Mutations in a minibinder against L-fuculose phosphate aldolase

The binder covered a largely polar surface of L-fuculose phosphate aldolase from Aquificota, made up of helical segments and loops bearing aromatic and acidic side chains. All structures were computer models, and the effects on binding were predicted from their interfaces, not measured.

Target sequence: MNGEIIKEIIFTGEVLYREGLVNSHAGNISVREGDHLYITKTGSMLGYLKEDDIVKLPIFYETVKDRIASSELIVHREIYKNTEAKAVIHAHPVHAVVISFLTENIFVPVDNEGKLFVGEVPILDVEKPSGSKELAEKLSETFKNQNKKIVIVKKHGSFVIGNNLNQALKLTSDLEFCSKVFYLLKKR

Starting binder, 64 residues: SELERSLSEYRRINQRVVRLKDQLRILRQAGKGNSAEGQAVKAEIARLKRRQAVLQKKMQKLDQ

The two are predicted to dock like this:
């Protein structure tokens, strides 16, 4: 197992939890290494990850070990099969989720930083929004065809891809910040 | 190894399928999704996906 990747996933989980981007058992993180991915296990606590909470799996075929991985494994695999992503973060940024109830199809930040670093964010509405083949396919198509790194899944959470885990973490954090700005201004 | 060879072929096919899907999207935007060219692209995608399914089962067995 690649110790540097494991350390990056553990650190990322801690930051996500400290920033309130996940609750105790929500969210999942993966990083690609060649034809494999490292992903957080089902039932893990992102704020308190240990090496044993991370599993290495092949991207292009299923194994018996798949069952111990995050329930979103199918989504992470499909993204890696169809994009150049090296990292994927699924989180539950509260204000981004609120916006997905209030806004159809696309979120456009109103603050200068949000416009610059986040940009227009697709809001994906799927019948089966958690761990489904439908979600996996629609997310991957959105990232690929719209050249996006950030997607909000309506009523569920965010999926963010990056060239590395630090980039995906930054974008997840940036998404929640500009979403909160938008919500607070709208609420006035 | 046979697992490595199968994986290499799967990846090559996957890249081809991704490119063909993009080609089909462009053809559909131009109103040519059901043209002879569009139908040929659809057929090749289907053929390649069938090969991928065979490779996927093979790799699962080899990795047991």
């Amino acid at each position: 197992m690649n110790g540097e990747i494991i350390k990056e996933i553990i650190f990322t989980g801690e930051v996500l939890y400290r920033e309130g981007l996940v609750n105790s058992h929500a969210g999942n993180i993966s990083v690609r290494e060649g034809d494999h991915l490292y992903i957080t296990k089902t039932g893990s606590m992102l704020g308190y990850l240990k090496e044993d909470d991370i599993v290495k799996l092949p991207i292009f075929y299923e194994t018996v070990k798949d069952r111990i991985a995050s329930s979103e494994l199918i989504v992470h695999r499909e993204i890696y099969k169809n994009t150049e992503a090296k990292a994927v973060i699924h989180a539950h940024p509260v204000h981004a989720v609120v916006i997905s109830f209030l806004t159809e199809n696309i979120f456009v930040p109103v603050d200068n930083e949000g416009k610059l670093f986040v940009g227009e964010v697709p809001i994906l509405d799927v019948e089966k929004p958690s761990g489904s083949k439908e979600l996996a396919e629609k997310l991957s198509e959105t990232f690929k065809n719209q050249n996006k790194k950030i997607v909000i899944v309506k009523k569920h959470g965010s999926f963010v891809i990056g060239n590395n885990l630090n980039q995906a973490l930054k974008l997840t954090s940036d998404l929640e910040f500009c979403s909160k700005v938008f919500y607070l201004l709208k609420k006035r | 190894s046979e697992l490595e060879r199968s994986l290499s072929e799967y990846r090559r096919i996957n890249q081809r399928v991704v490119r063909l899907k993009d080609q089909l999207r462009i053809l559909r935007q131009a109103g040519k999704g059901n043209s002879a060219e569009g139908q040929a692209v659809k057929a090749e995608i289907a053929r390649l996906k069938r090969r991928q399914a065979v490779l996927q089962k093979k790799m699962q067995k080899l990795d047991q």

The binder's first helix lay against target Asp35, Phe60 and Tyr61 and reached Lys81 and Asn145. Its second helix followed the target loop from Phe60 to Glu62. This design was the initial lead.

1. The first mutant combined N14V and Q56N. Binder Asn14, in the first helix, and Gln56, in the second, had hydrogen-bonded to the target backbone at Lys81 and Phe60, respectively. The mutant was expected to bind far more weakly than the starting design. It could not be placed reliably on the target. Valine's side chain cannot hydrogen-bond and asparagine is shorter than glutamine, so either mutation may have been responsible.

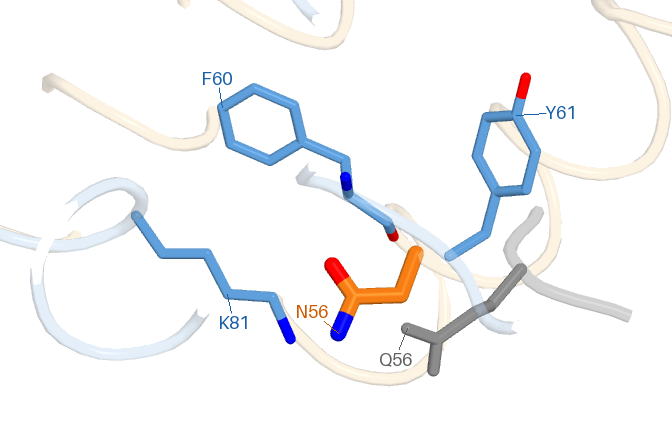
Q56N beside target Phe60, Tyr61 and Lys81, with the old side chain gray, the new one orange and target residues blue. Each close-up shows one of several predicted models, with close polar atoms joined by dashes; only those that persist from model to model count as bonds in the text.

2. N14D alone replaced the amide that bonded to the backbone of target Lys81. The modelled mutant engaged the target much less strongly than the current lead, and its position was uncertain. Aspartate resembles asparagine in shape but is charged and cannot donate a hydrogen bond, suggesting that this site preferred a neutral donor.

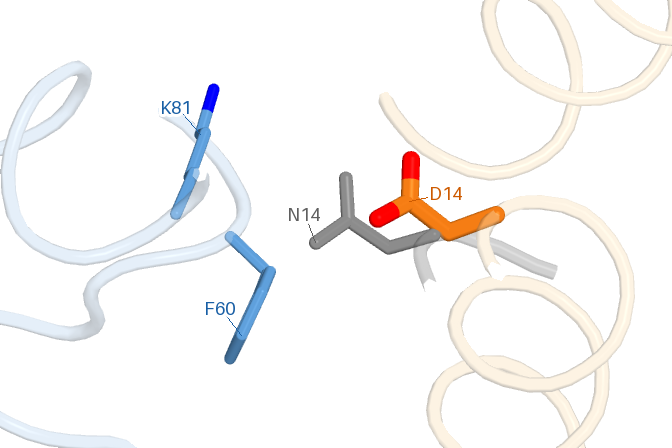
N14D beside target Phe60 and Lys81.

3. R11K was paired with Q56L. Binder Arg11 had rested against target Phe60 and formed a salt bridge with Asp35, while Gln56 had bonded to the Phe60 backbone. In silico, affinity declined relative to the current lead. No dependable binding geometry emerged. Lysine kept the charge without the flat guanidinium group, and leucine lacked the amide; either loss could have mattered.

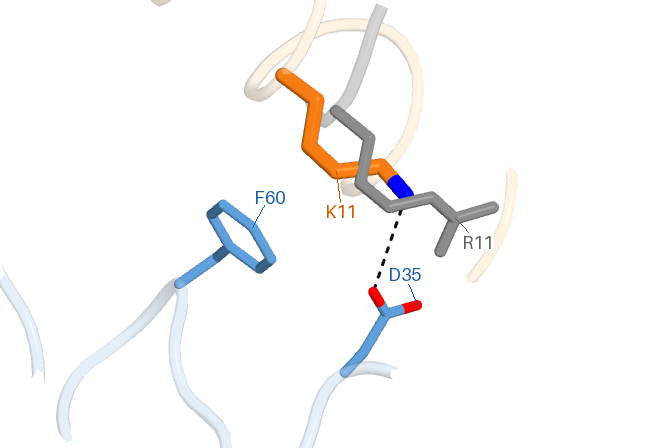
R11K beside target Asp35 and Phe60.

4. D63N altered an aspartate near the binder's C-terminus that lay against target Tyr61 and hydrogen-bonded to it. Predicted affinity came out far behind that of the current lead. The complex was too uncertain to interpret, although a neutral amide may have been a poorer partner than a carboxylate for the tyrosine hydroxyl.

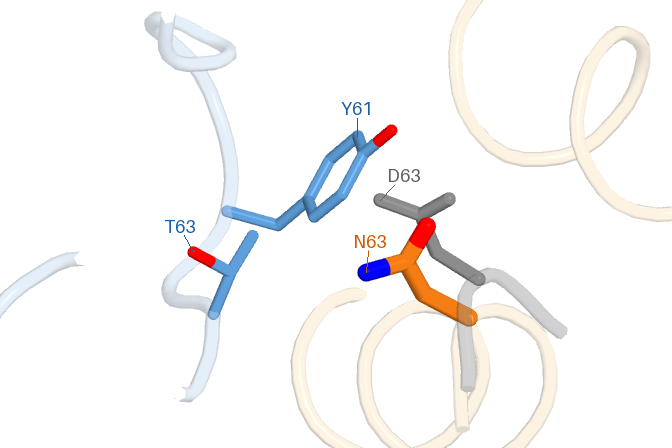
D63N beside target Tyr61 and Thr63.

5. Q60S shortened a second-helix residue that had leaned on target Tyr61 and Glu62. Computed affinity improved, and this mutant became the current lead. Binder Ser60 hydrogen-bonded to the backbone of Glu62. A short hydroxyl side chain may have secured the loop with less loss of flexibility than glutamine.

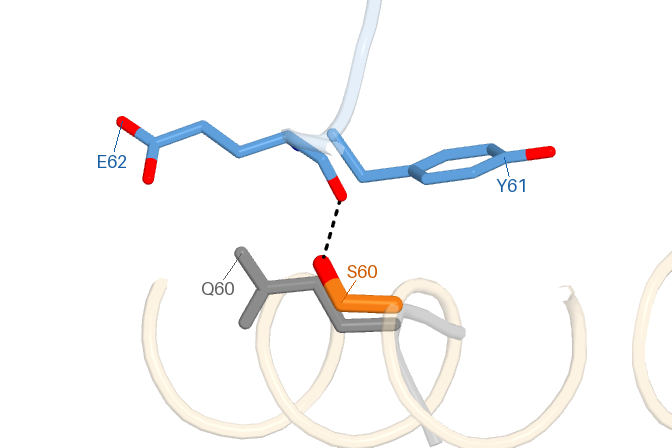
Q60S beside target Tyr61 and Glu62.

6. D22S and R25Y were made together in the first helix, where Asp22 had grazed target Asn145 and Arg25 had rested on it. The mutant was expected to bind far more tightly than the current lead, and both mutations were carried forward. Ser22 hydrogen-bonded to Asn145, Tyr25 lay against it, and binder Lys21 gained a salt bridge with target Glu78. The small hydroxyl and broad ring plausibly fitted around Asn145, but their contributions were not separated here.

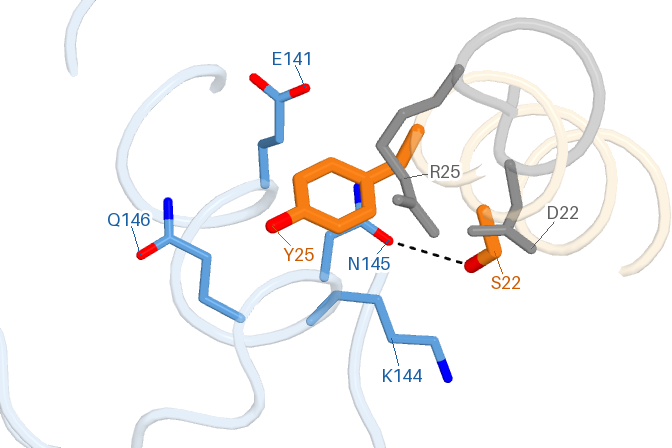
R25Y and D22S beside target Glu141, Lys144, Asn145 and Gln146.

7. R11S replaced the arginine contacting target Asp35 and Phe60, and S22D reverted the serine bonded to target Asn145. The modelled mutant engaged the target much less strongly than the current lead. Asp22 formed a salt bridge with target Lys144, but Ser11 made no lasting contact, and binder Val18 and Lys21 parted from target Asn82 and Glu78, respectively. The new ion pair apparently could not offset these losses.

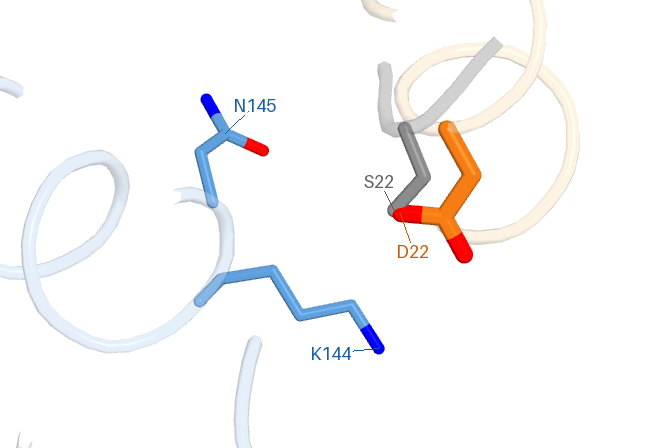
S22D beside target Lys144 and Asn145.

8. Y25Q exchanged the ring lying on target Asn145 for an amide. In silico, affinity fell steeply relative to the current lead. Gln25 touched Asn145 and even hydrogen-bonded to it, yet the binder's Lys21 salt bridge and Ser22 hydrogen bond disappeared. The ring may have held this stretch of helix where its neighbors could reach their partners.

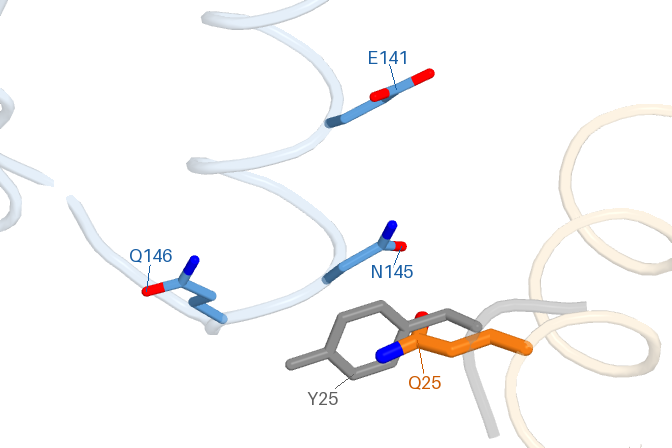
Y25Q beside target Glu141, Asn145 and Gln146.

9. K49H and M59H changed the second helix, where Lys49 had brushed target Glu137 and Met59 had lain against target Tyr61. Predicted affinity came out far behind that of the current lead, with no reliable placement of the binder. Polar, rigid histidine may have suited the tyrosine less well than pliable methionine, although K49H could also have contributed.

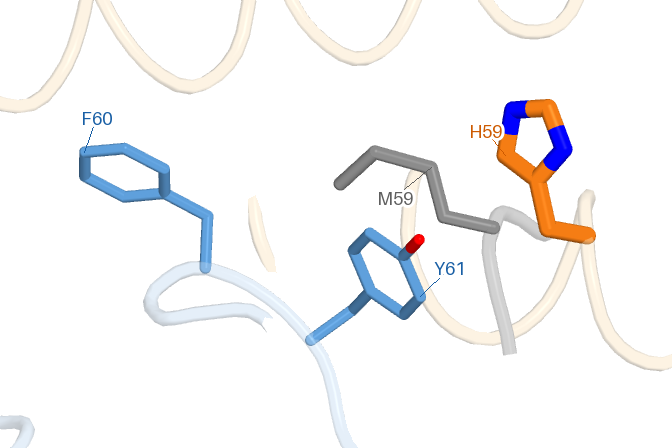
M59H, laid onto the earlier design's pose, beside target Phe60 and Tyr61.

10. D63L put a hydrophobic residue in place of the aspartate bonded to target Tyr61. Computed affinity worsened greatly against the current lead, and the binding geometry was unresolved. Together with D63N, this suggested that the carboxylate mattered more than side-chain size.

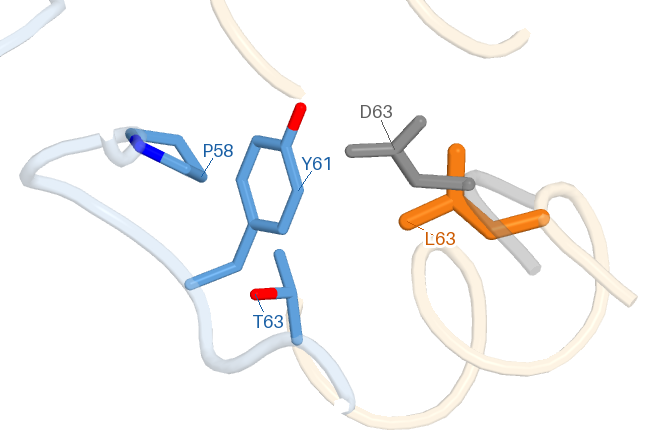
D63L, laid onto the earlier design's pose, beside target Pro58, Tyr61 and Thr63.

11. Q56F was combined with D63L, replacing the binder's hydrogen-bonding partners for the target's Phe60 backbone and Tyr61. The mutant was expected to bind far more weakly than the current lead. It too lacked a trustworthy model of the complex. Because D63L alone had been very damaging, the effect of Q56F could not be judged.

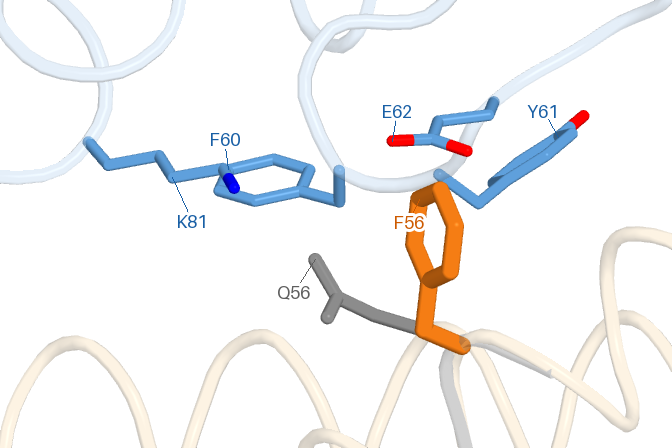
Q56F, laid onto the earlier design's pose, beside target Phe60, Tyr61, Glu62 and Lys81.

12. N14E and S22T altered the residues bonded to the target's Lys81 backbone and Asn145, respectively. The modelled mutant engaged the target much less strongly than the current lead. Neither new residue held a contact, and binder Val18 left target Asn82. Binder Arg11 lost its packing against Asp35 and Phe60 and approached the like-charged target Arg32. The longer acid, the branched threonine or both may have displaced the first helix.

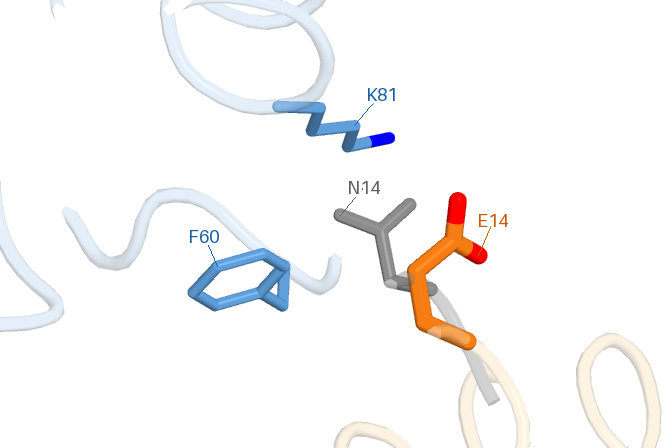
N14E beside target Phe60 and Lys81.

13. I26A, in the first helix, was paired with K49N, in the second. Ile26 had made no consistent contact, and Lys49 had only skimmed target Glu137. In silico, affinity improved over the current lead, and both mutations were kept. Neither new residue touched the target persistently, so the contacts did not explain the gain.

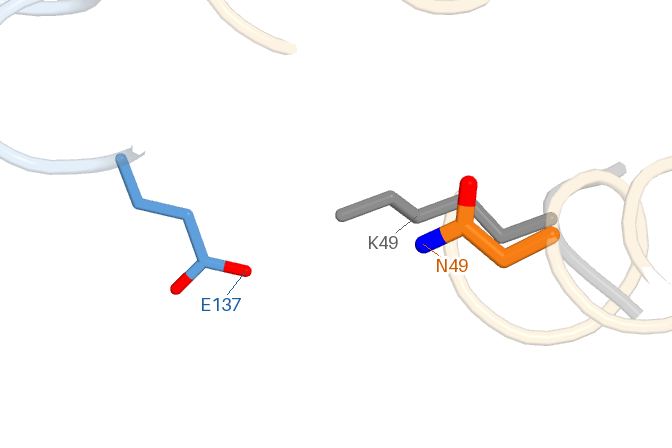
K49N beside target Glu137.

14. Y25K replaced a tyrosine that by now lay across target Glu141 and Asn145 and hydrogen-bonded to Gln146. Predicted affinity came out far behind that of the current lead. Lys25 scarcely reached Asn145, binder Ser22 lost its bond there, and binder Lys21 lost its links to target Glu78 and Asn82. As with Y25Q, a flexible side chain seemed unable to support the surrounding contacts.

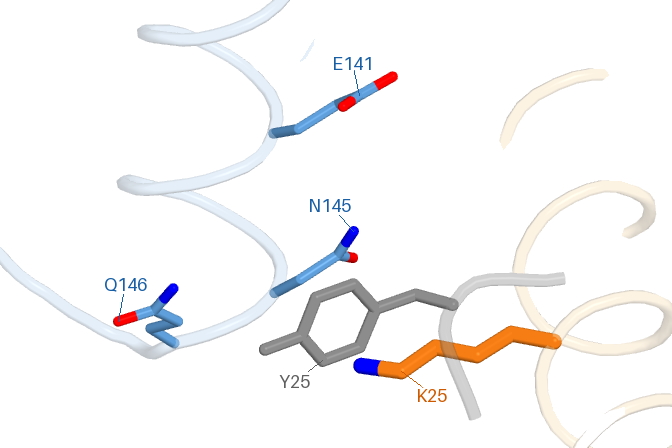
Y25K beside target Glu141, Asn145 and Gln146.

15. S60D substituted an acid for the serine bonded to the backbone of target Glu62. Computed affinity worsened sharply against the current lead. Asp60 kept that bond but lay against the negatively charged Glu62, and binder Gln56 lost its bond to target Phe60. Charge repulsion probably unsettled the fit along this loop.

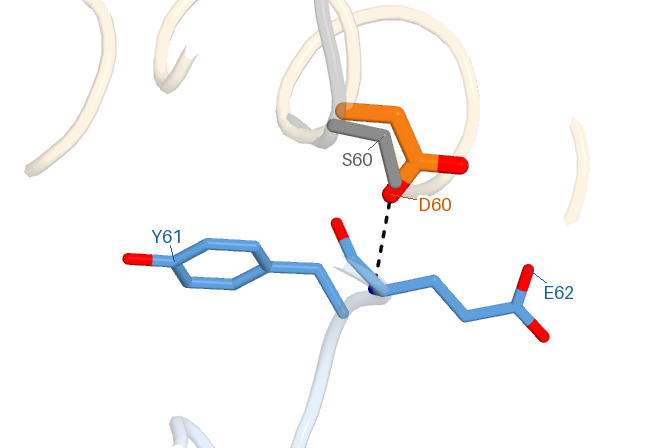
S60D beside target Tyr61 and Glu62.

The best design was mutant 13, which carried D22S, R25Y, I26A, K49N and Q60S. It was predicted to bind far more tightly than the starting design, and its interface was modelled with confidence.

Final binder: SELERSLSEYRRINQRVVRLKSQLYALRQAGKGNSAEGQAVKAEIARLNRRQAVLQKKMSKLDQ

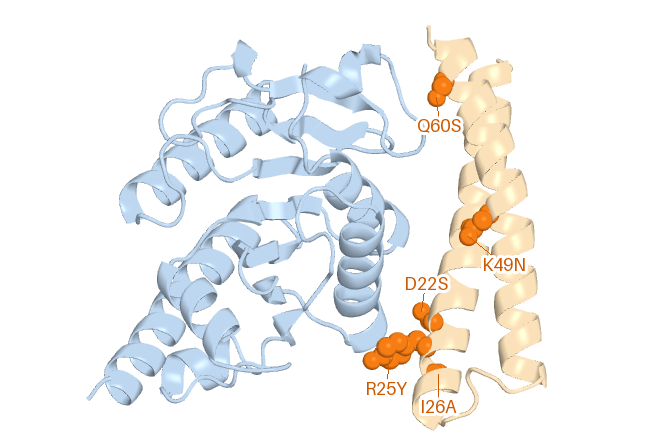
The final complex, with the target pale blue, the binder pale orange and side chains that differ from the start as orange spheres.

At the target's loops, the predictions favored a binder that covered Phe60 and Tyr61 with hydrophobic or aromatic side chains: Leu3, Leu7, Tyr10 and Met59, of which the first three were never varied. Beside them, it offered a carboxylate at position 63 to target Tyr61 and a small, neutral hydroxyl at 60 to the Glu62 backbone. It also retained Arg11 for target Asp35 and Gln56 for the Phe60 backbone, though neither was mutated alone.

At the target's helices, the predictions favored an amide at binder position 14 for the Lys81 backbone, with serine at 22 and tyrosine at 25 around Asn145. Binder Val18 and Lys21 added contacts to target Asn82, and Lys21 paired with Glu78. The changes predicted to be worth avoiding were an acid at binder position 14 or 60, loss of the acid at 63, and a flexible polar chain in place of the ring at 25.